The starting design was a nanobody set against an RNA-binding protein from Pseudodesulfovibrio sp., with its CDR3 draped over a patch of basic and hydrophobic residues and its other loops and framework alongside.

The target sequence was: MPIPRIAISIRQPWAALVVLGLKDIENRTWKIPQRRIGWRVLIHAGKEIDANALSHARQPLNQAAADLATAKGIAPETYWRLARRWPQAFELGAIVGSVVLLGCTEGSISPWANQTPGIRHWRLVSALPLDKVRPCAGALGFFDPNKPPRFAERQGALV

The nanobody began as: QVQLVESGGGSVQPGESLRLSCQASGRISDFDSMAWYRQAPGKQRELVARILSDGETVYGDSAWGRFTISRDNTRNTVYLQMTSLNVEDTAVYYCNGQKEDDDDPLEIDDYWGRGTQVTVSS

Computed backbone of the complex, before any changes:
Amino acid sequence: MPIPRIAISIRQPWAALVVLGLKDIENRTWKIPQRRIGWRVLIHAGKEIDANALSHARQPLNQAAADLATAKGIAPETYWRLARRWPQAFELGAIVGSVVLLGCTEGSISPWANQTPGIRHWRLVSALPLDKVRPCAGALGFFDPNKPPRFAERQGALV
Amino acid sequence: QVQLVESGGGSVQPGESLRLSCQASGRISDFDSMAWYRQAPGKQRELVARILSDGETVYGDSAWGRFTISRDNTRNTVYLQMTSLNVEDTAVYYCNGQKEDDDDPLEIDDYWGRGTQVTVSS
Repeated sequence: MPIPRIAISIRQPWAALVVLGLKDIENRTWKIPQRRIGWRVLIHAGKEIDANALSHARQPLNQAAADLATAKGIAPETYWRLARRWPQAFELGAIVGSVVLLGCTEGSISPWANQTPGIRHWRLVSALPLDKVRPCAGALGFFDPNKPPRFAERQGALV
Repeated sequence: QVQLVESGGGSVQPGESLRLSCQASGRISDFDSMAWYRQAPGKQRELVARILSDGETVYGDSAWGRFTISRDNTRNTVYLQMTSLNVEDTAVYYCNGQKEDDDDPLEIDDYWGRGTQVTVSS
């Protein structure tokens, strides 16, 4: 498999759920670019934790994750290790895994789908967590984690 | 500059099979992705199947379980094996190649064939 060259940032705890295949919907106000449907992208865990998610994460984690883990054949140890570590051990500011972007819809019935009008439901498949996370800065939208914004080289030694 | 030429389309009855081929004028190993899309009359173009440079495949909902994408780098050809065809599969099928820019992977060049018609009717 070629190493994916672009990433998208997701706040914890959702990034962890996504790369473990427990959360198969990403909620965005914008569509997946058509050129990227069917591509594998890296998942970057942002530096901010979604505080509202922590107050409600156990209920959707318990039911939806158990159902999805069973349907996807995900090992119970992986689920229980994550559940035991909430919220103390989220990886932040790092690439934590990858997924394939399958498509984008507004009518998902997934328990992970935000039903607010105008929210786009990104369908995520083939999740692969990294064993060793890769620290990097995040960015809005899709970004190249190997090529952070650079301004120091635009004119060399002028300063 | 690379040209993609589809072939293998035609008229078939429901339940039958077709194999589409896409011949590239250059090396298909130079693409990061090859894919088949389709567009039925009055509908938006949709992904049917994609194969990445390492052989990973992704299928759109309409193709799942019935279609198989494959490629032969030595023949510079990508295939779409379609089985259990039904009337809803009637569309123009397009071959697509994509290459990420070497320096900026956010930039993708798309290459499209002219399409081949598949008609499924009883």

All structures and binding effects described here came from computation, and none is an experimental finding. Positions are numbered sequentially along each chain, not by an antibody scheme.

The binder's D32, S33, R50, Q98 and E100 gathered around target W39. Its acidic CDR3 met target R5, R35, R36 and K147, with L106 resting on target I6, F142 and F143. Farther out, binder E56 and D61 formed salt bridges with target R40 and R123. Each trial was made from, and compared with, the best design so far, called the parent.

The first trial changed D to E at position 110, in CDR3, and was computed to be favorable. The aspartate had formed a salt bridge with target R35. Glutamate kept that bridge and also packed against the arginine, probably thanks to its extra methylene group. E110 was carried forward.

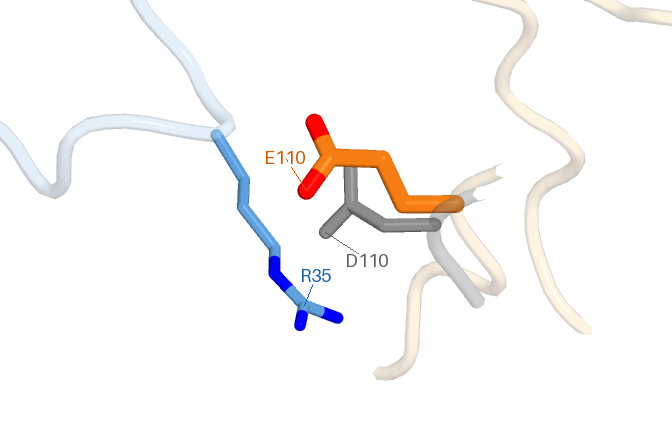
D to E at position 110 beside target R35, with the old side chain gray, the new one orange and target residues blue. The close-ups each come from a single predicted structure, whose polar contacts are dashed; a bond that most other predictions lack is treated as absent in the text.

Changing E to W at position 110 was predicted to be very harmful. The variant could not be placed reliably on the target, so its contacts were unknown. Tryptophan removed the charge that had paired with target R35 and added a bulky ring, and either might have been responsible. The parent stayed.

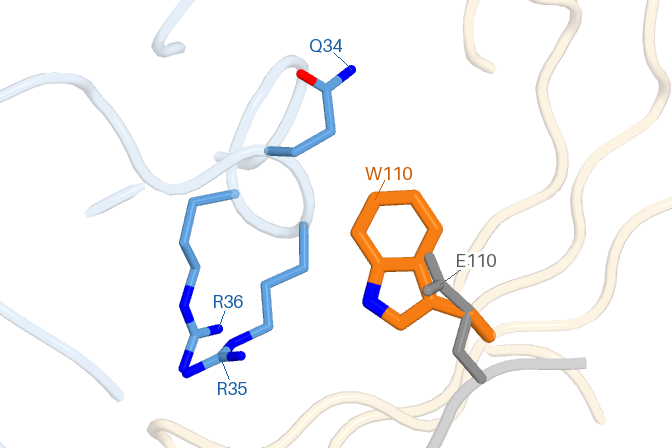
E to W at position 110, with target Q34, R35 and R36.

The next trial combined R to T at position 50, in CDR2, with I to V at position 108, in CDR3, and was computed to be strongly unfavorable. Binder R50 had hydrogen-bonded to the backbone of target I37 and packed on G38 and W39. Binder I108 had lain against target R35, R36 and W39, with a backbone hydrogen bond to R35. Both side chains became shorter, but no dependable pose emerged to separate their effects, and neither was kept.

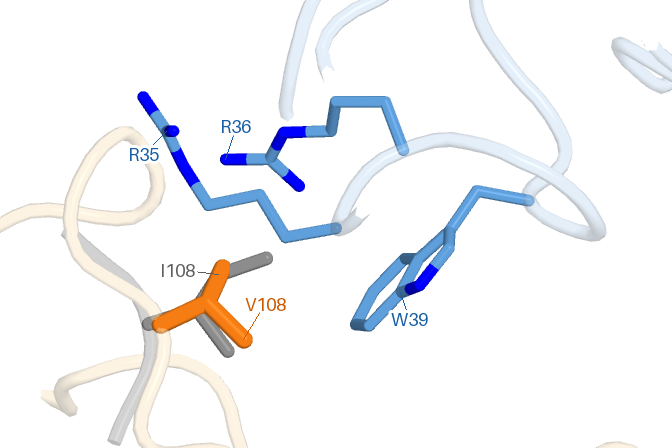
I to V at position 108, with target R35, R36 and W39.

S to G at position 33, in CDR1, together with S to T at position 53, in CDR2, was predicted to do considerable harm. Binder S33 had packed on target W39, while S53 only grazed target P2. Neither replacement held a consistent contact. Glycine may have left the tryptophan less covered or loosened the loop, though the threonine could also have contributed. The pair was dropped.

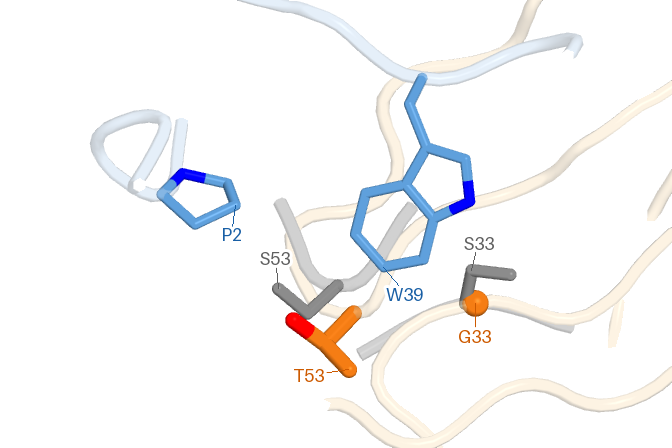
S to G at position 33 and S to T at position 53, with target P2 and W39.

S to L at position 33 with I to V at position 108 was computed to be favorable. Leucine reached target G38 as well as W39, a flat surface well suited to a nonpolar side chain. Valine touched only target R35 and lacked the earlier backbone hydrogen bond.

The surroundings shifted too. Framework Y37 gained a hydrogen bond to target Q34 and packing on I37. Binder R50 moved its hydrogen bond from the backbone of target I37 to that of G38 and left W39, while binder V58 left G38. Neither substitution could be credited alone, but valine was evidently tolerable here, which cast suspicion on the earlier loss of R50. Both entered the parent.

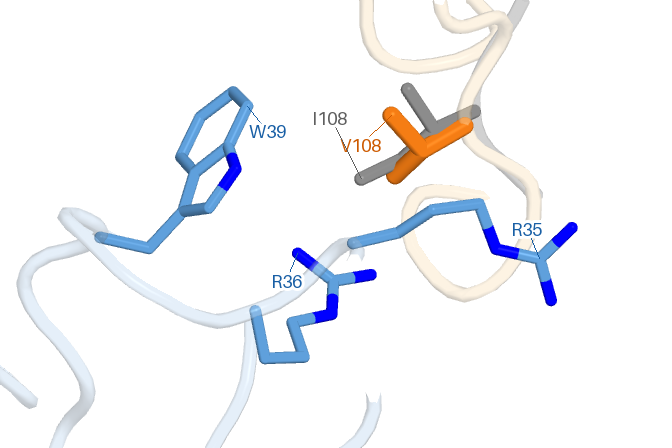
I to V at position 108, with target R35, R36 and W39.

For P to Q at position 105, in CDR3, the prediction was a very harmful effect. Proline had nestled among target R5, I6 and D144, with its backbone hydrogen-bonded to R36. The glutamine variant had no trustworthy pose. Proline's compact ring both fills space and restrains the backbone, so it may have been shaping the loop, and it was retained.

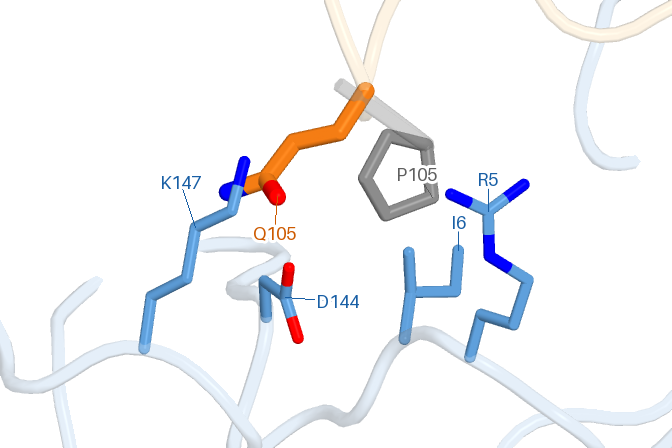
P to Q at position 105, laid onto the parent's pose, with target R5, I6, D144 and K147.

Q to L at position 98, also in CDR3, was computed to be highly unfavorable. Glutamine had packed on target R35 and hydrogen-bonded to W39. Leucine is similar in size but has no polar group, so the missing hydrogen bond was a plausible cause, although the modelled complex was too uncertain to confirm it. Q98 stayed.

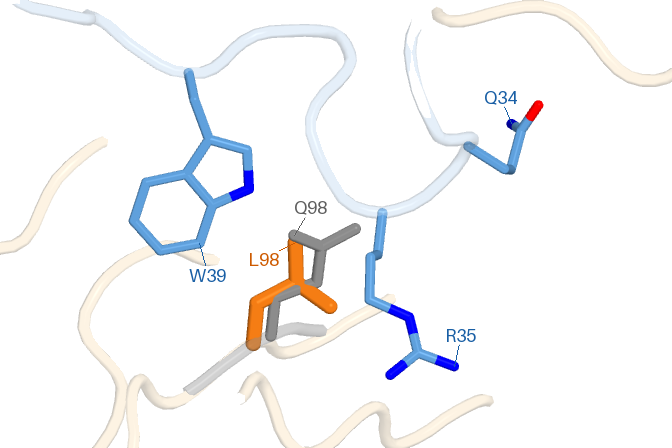
Q to L at position 98, with target Q34, R35 and W39.

A trial in CDR2 paired D to W at position 54 with E to Q at position 56, and was predicted to be severely harmful. Binder D54 had packed on target M1 and P2, and E56 had formed the salt bridge with target R40. The variant found no convincing placement. Added bulk at the target's N-terminus, lost negative charge, or both could have explained this, and the parent was unchanged.

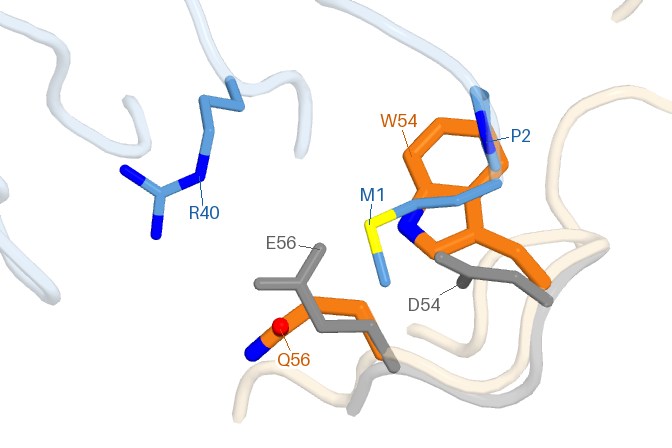
D to W at position 54 and E to Q at position 56, laid onto the parent's pose, with target M1, P2 and R40.

Nearby, L to F at position 52 was computed to be strongly unfavorable. Leucine had rested on target P2, whereas with phenylalanine the binder's position became uncertain. Both residues are hydrophobic, which suggested that the larger, rigid ring did not fit. It was not adopted.

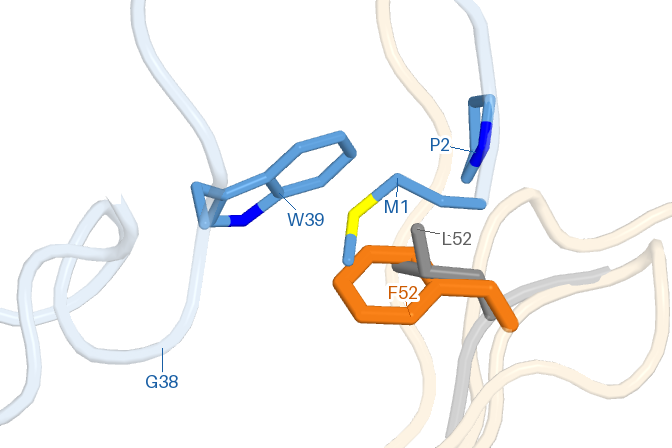
L to F at position 52, with target M1, P2, G38 and W39.

L to Y at position 33 combined with P to Q at position 105 was predicted to be very harmful. These substitutions replaced the leucine on target G38 and W39 and the proline on target R5, I6 and D144, and no reliable complex resulted. Q105 alone had already done as much, so little could be learned about tyrosine. Both were discarded.

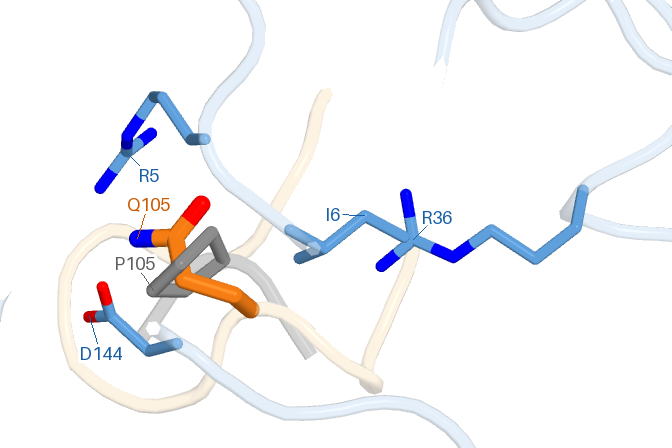
P to Q at position 105, laid onto the parent's pose, with target R5, I6, R36 and D144.

P to F at position 105 was computed to be unfavorable by a wide margin. Phenylalanine offered a nonpolar surface for proline's site by target R5, I6 and D144, yet gave no credible pose. With a polar and an aromatic replacement both faring badly, proline's small size or backbone constraint seemed to matter, and it remained.

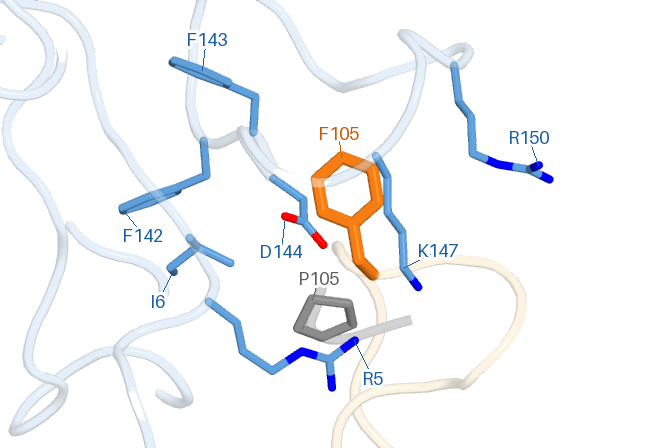
P to F at position 105, with target R5, I6, F142, F143, D144, K147 and R150.

The pairing of P to Q at position 105 with E to L at position 110 was predicted to be highly harmful. In this parent, E110 packed on target R35 without a steady salt bridge. The variant could not be positioned with confidence, but losing the proline's hold on target R5, I6 and D144 might have been enough for that, leaving the leucine's effect unresolved. The parent stood.

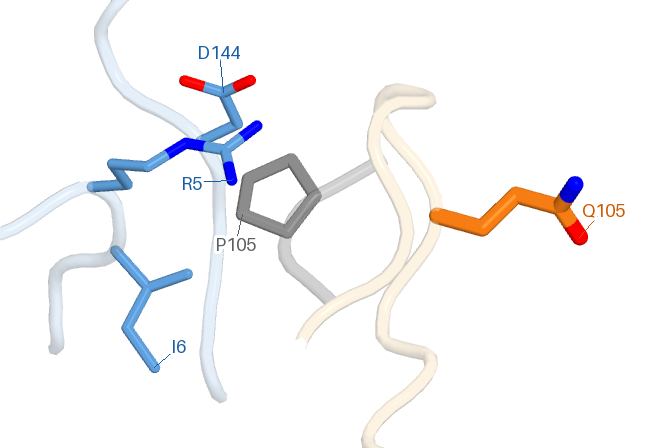
P to Q at position 105, laid onto the parent's pose, with target R5, I6 and D144.

L to A at position 52 was predicted to be helpful. Where leucine had touched target P2, alanine packed on M1. Binder L33 also reached target M1 and V108 gained packing on W39, while binder D54 lost contact with P2. Taken with the phenylalanine result, this suggested that a small side chain let the target's N-terminus settle against the binder. A52 was carried forward.

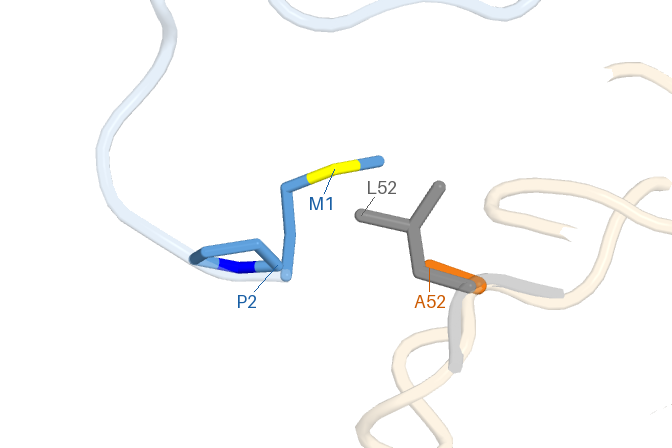
L to A at position 52, with target M1 and P2.

D to N at position 104 with E to K at position 110, both in CDR3, was computed to be unfavorable. D104 had only brushed target R5 and K147, and asparagine made no lasting contact. E110 by then had its salt bridge with target R35 again, plus a hydrogen bond to Q34. Lysine still packed on R35 and bonded to the Q34 backbone, but the salt bridge was gone.

Binder L106 gained a backbone hydrogen bond to target R35, but L33 lost target M1 and G38, and Y37 lost its bond to Q34. Both substitutions made the loop less negative beside a basic surface, a likely cost that could not be assigned to just one. Neither was retained.

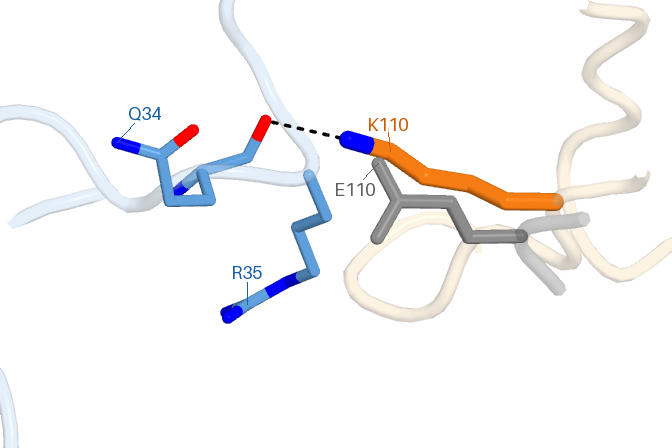
E to K at position 110, with target Q34 and R35.

L to E at position 33 was predicted to be very harmful. Leucine had covered target M1, G38 and W39, and glutamate kept only W39. Binder Y37 lost target Q34 and I37, and R50 switched its hydrogen bond back from G38 to I37. Binder D54 regained target P2 and Q98 bonded to the R35 backbone, but these did not compensate. A charge was probably ill suited to this nonpolar spot, and leucine stayed.

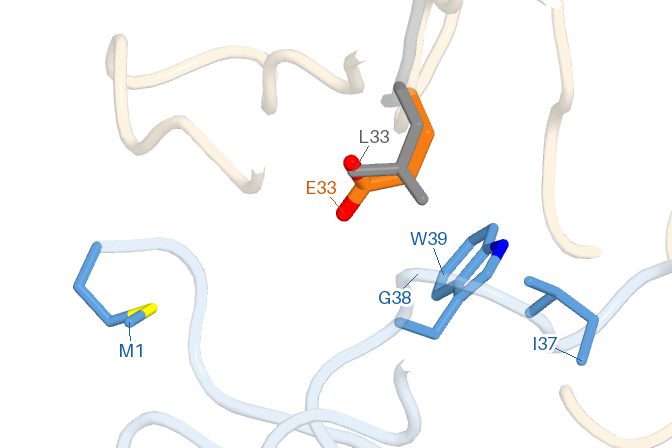
L to E at position 33, with target M1, I37, G38 and W39.

L to S at position 33 with D to N at position 102, in CDR3, was computed to be unfavorable. Serine touched only target W39, while N102 preserved the backbone hydrogen bond to target R5. Again binder Y37 lost its contacts and R50 returned to target I37. The resemblance to the glutamate variant suggested that leucine supported the parent's arrangement, though the charge lost at 102 may also have counted. The pair was set aside.

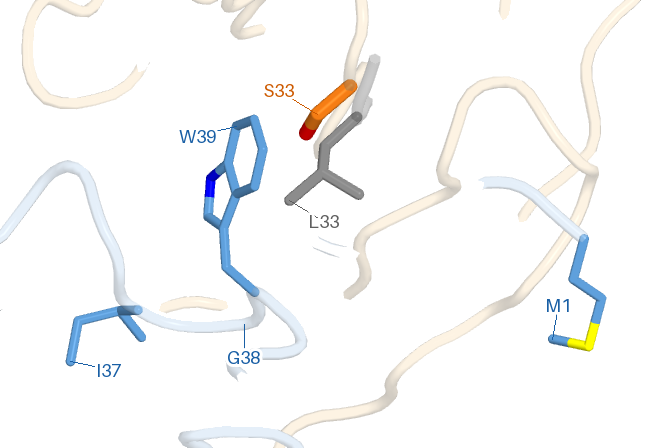
L to S at position 33, with target M1, I37, G38 and W39.

D to E at position 103, in CDR3, was predicted to be harmless, with essentially no change. Both residues hydrogen-bonded to target K147 through their backbone, which presumably made side-chain length unimportant. The parent kept its aspartate.

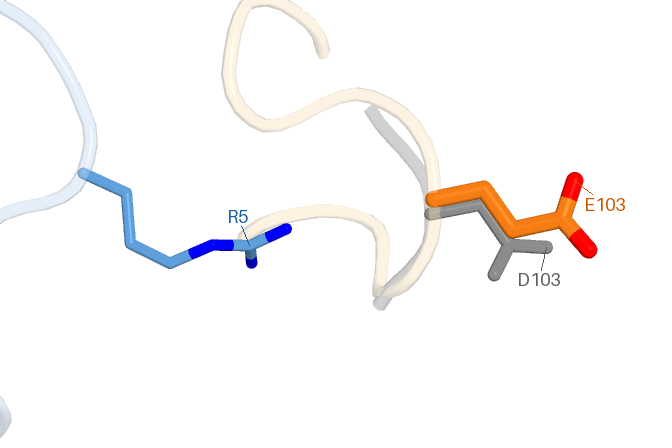
D to E at position 103, with target R5.

The best design overall carried L33, A52, V108 and E110. It was computed to be far more favorable than the start, and its interface was modelled with confidence.

Its sequence was: QVQLVESGGGSVQPGESLRLSCQASGRISDFDLMAWYRQAPGKQRELVARIASDGETVYGDSAWGRFTISRDNTRNTVYLQMTSLNVEDTAVYYCNGQKEDDDDPLEVDEYWGRGTQVTVSS

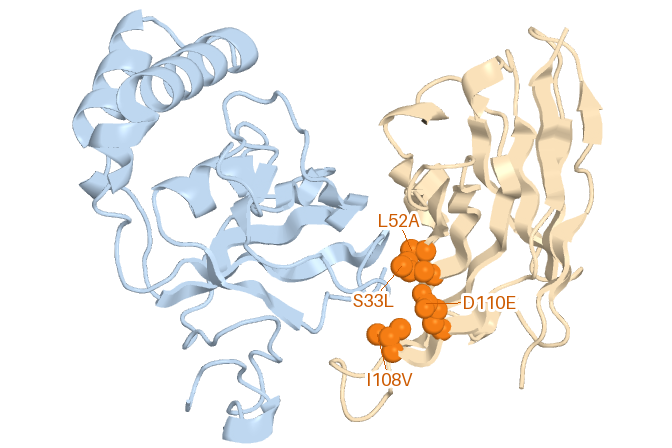
The whole final complex, with the target pale blue, the binder pale orange and the side chains that differ from the start as orange spheres.

Taken together, the predictions favored a binder that covered target M1, G38 and W39 with leucine at 33, left room with alanine at 52, and hydrogen-bonded to W39 through glutamine at 98. In CDR3 they favored proline at 105 against target R5 and I6, and glutamate at 110 beside target R35. Valine served at 108, and either acid at 103.

The modelled interface also included binder R50 on the target backbone, L106 on target F142 and F143, and the acidic E56, D61 and E100 facing target arginines, although none of these was tested alone. The predictions argued against aromatic bulk at 52, 105 or 110, glutamate at 33, and giving up either the proline at 105 or the polar group at 98. Less conclusively, they also argued against removing negative charge opposite this basic target surface.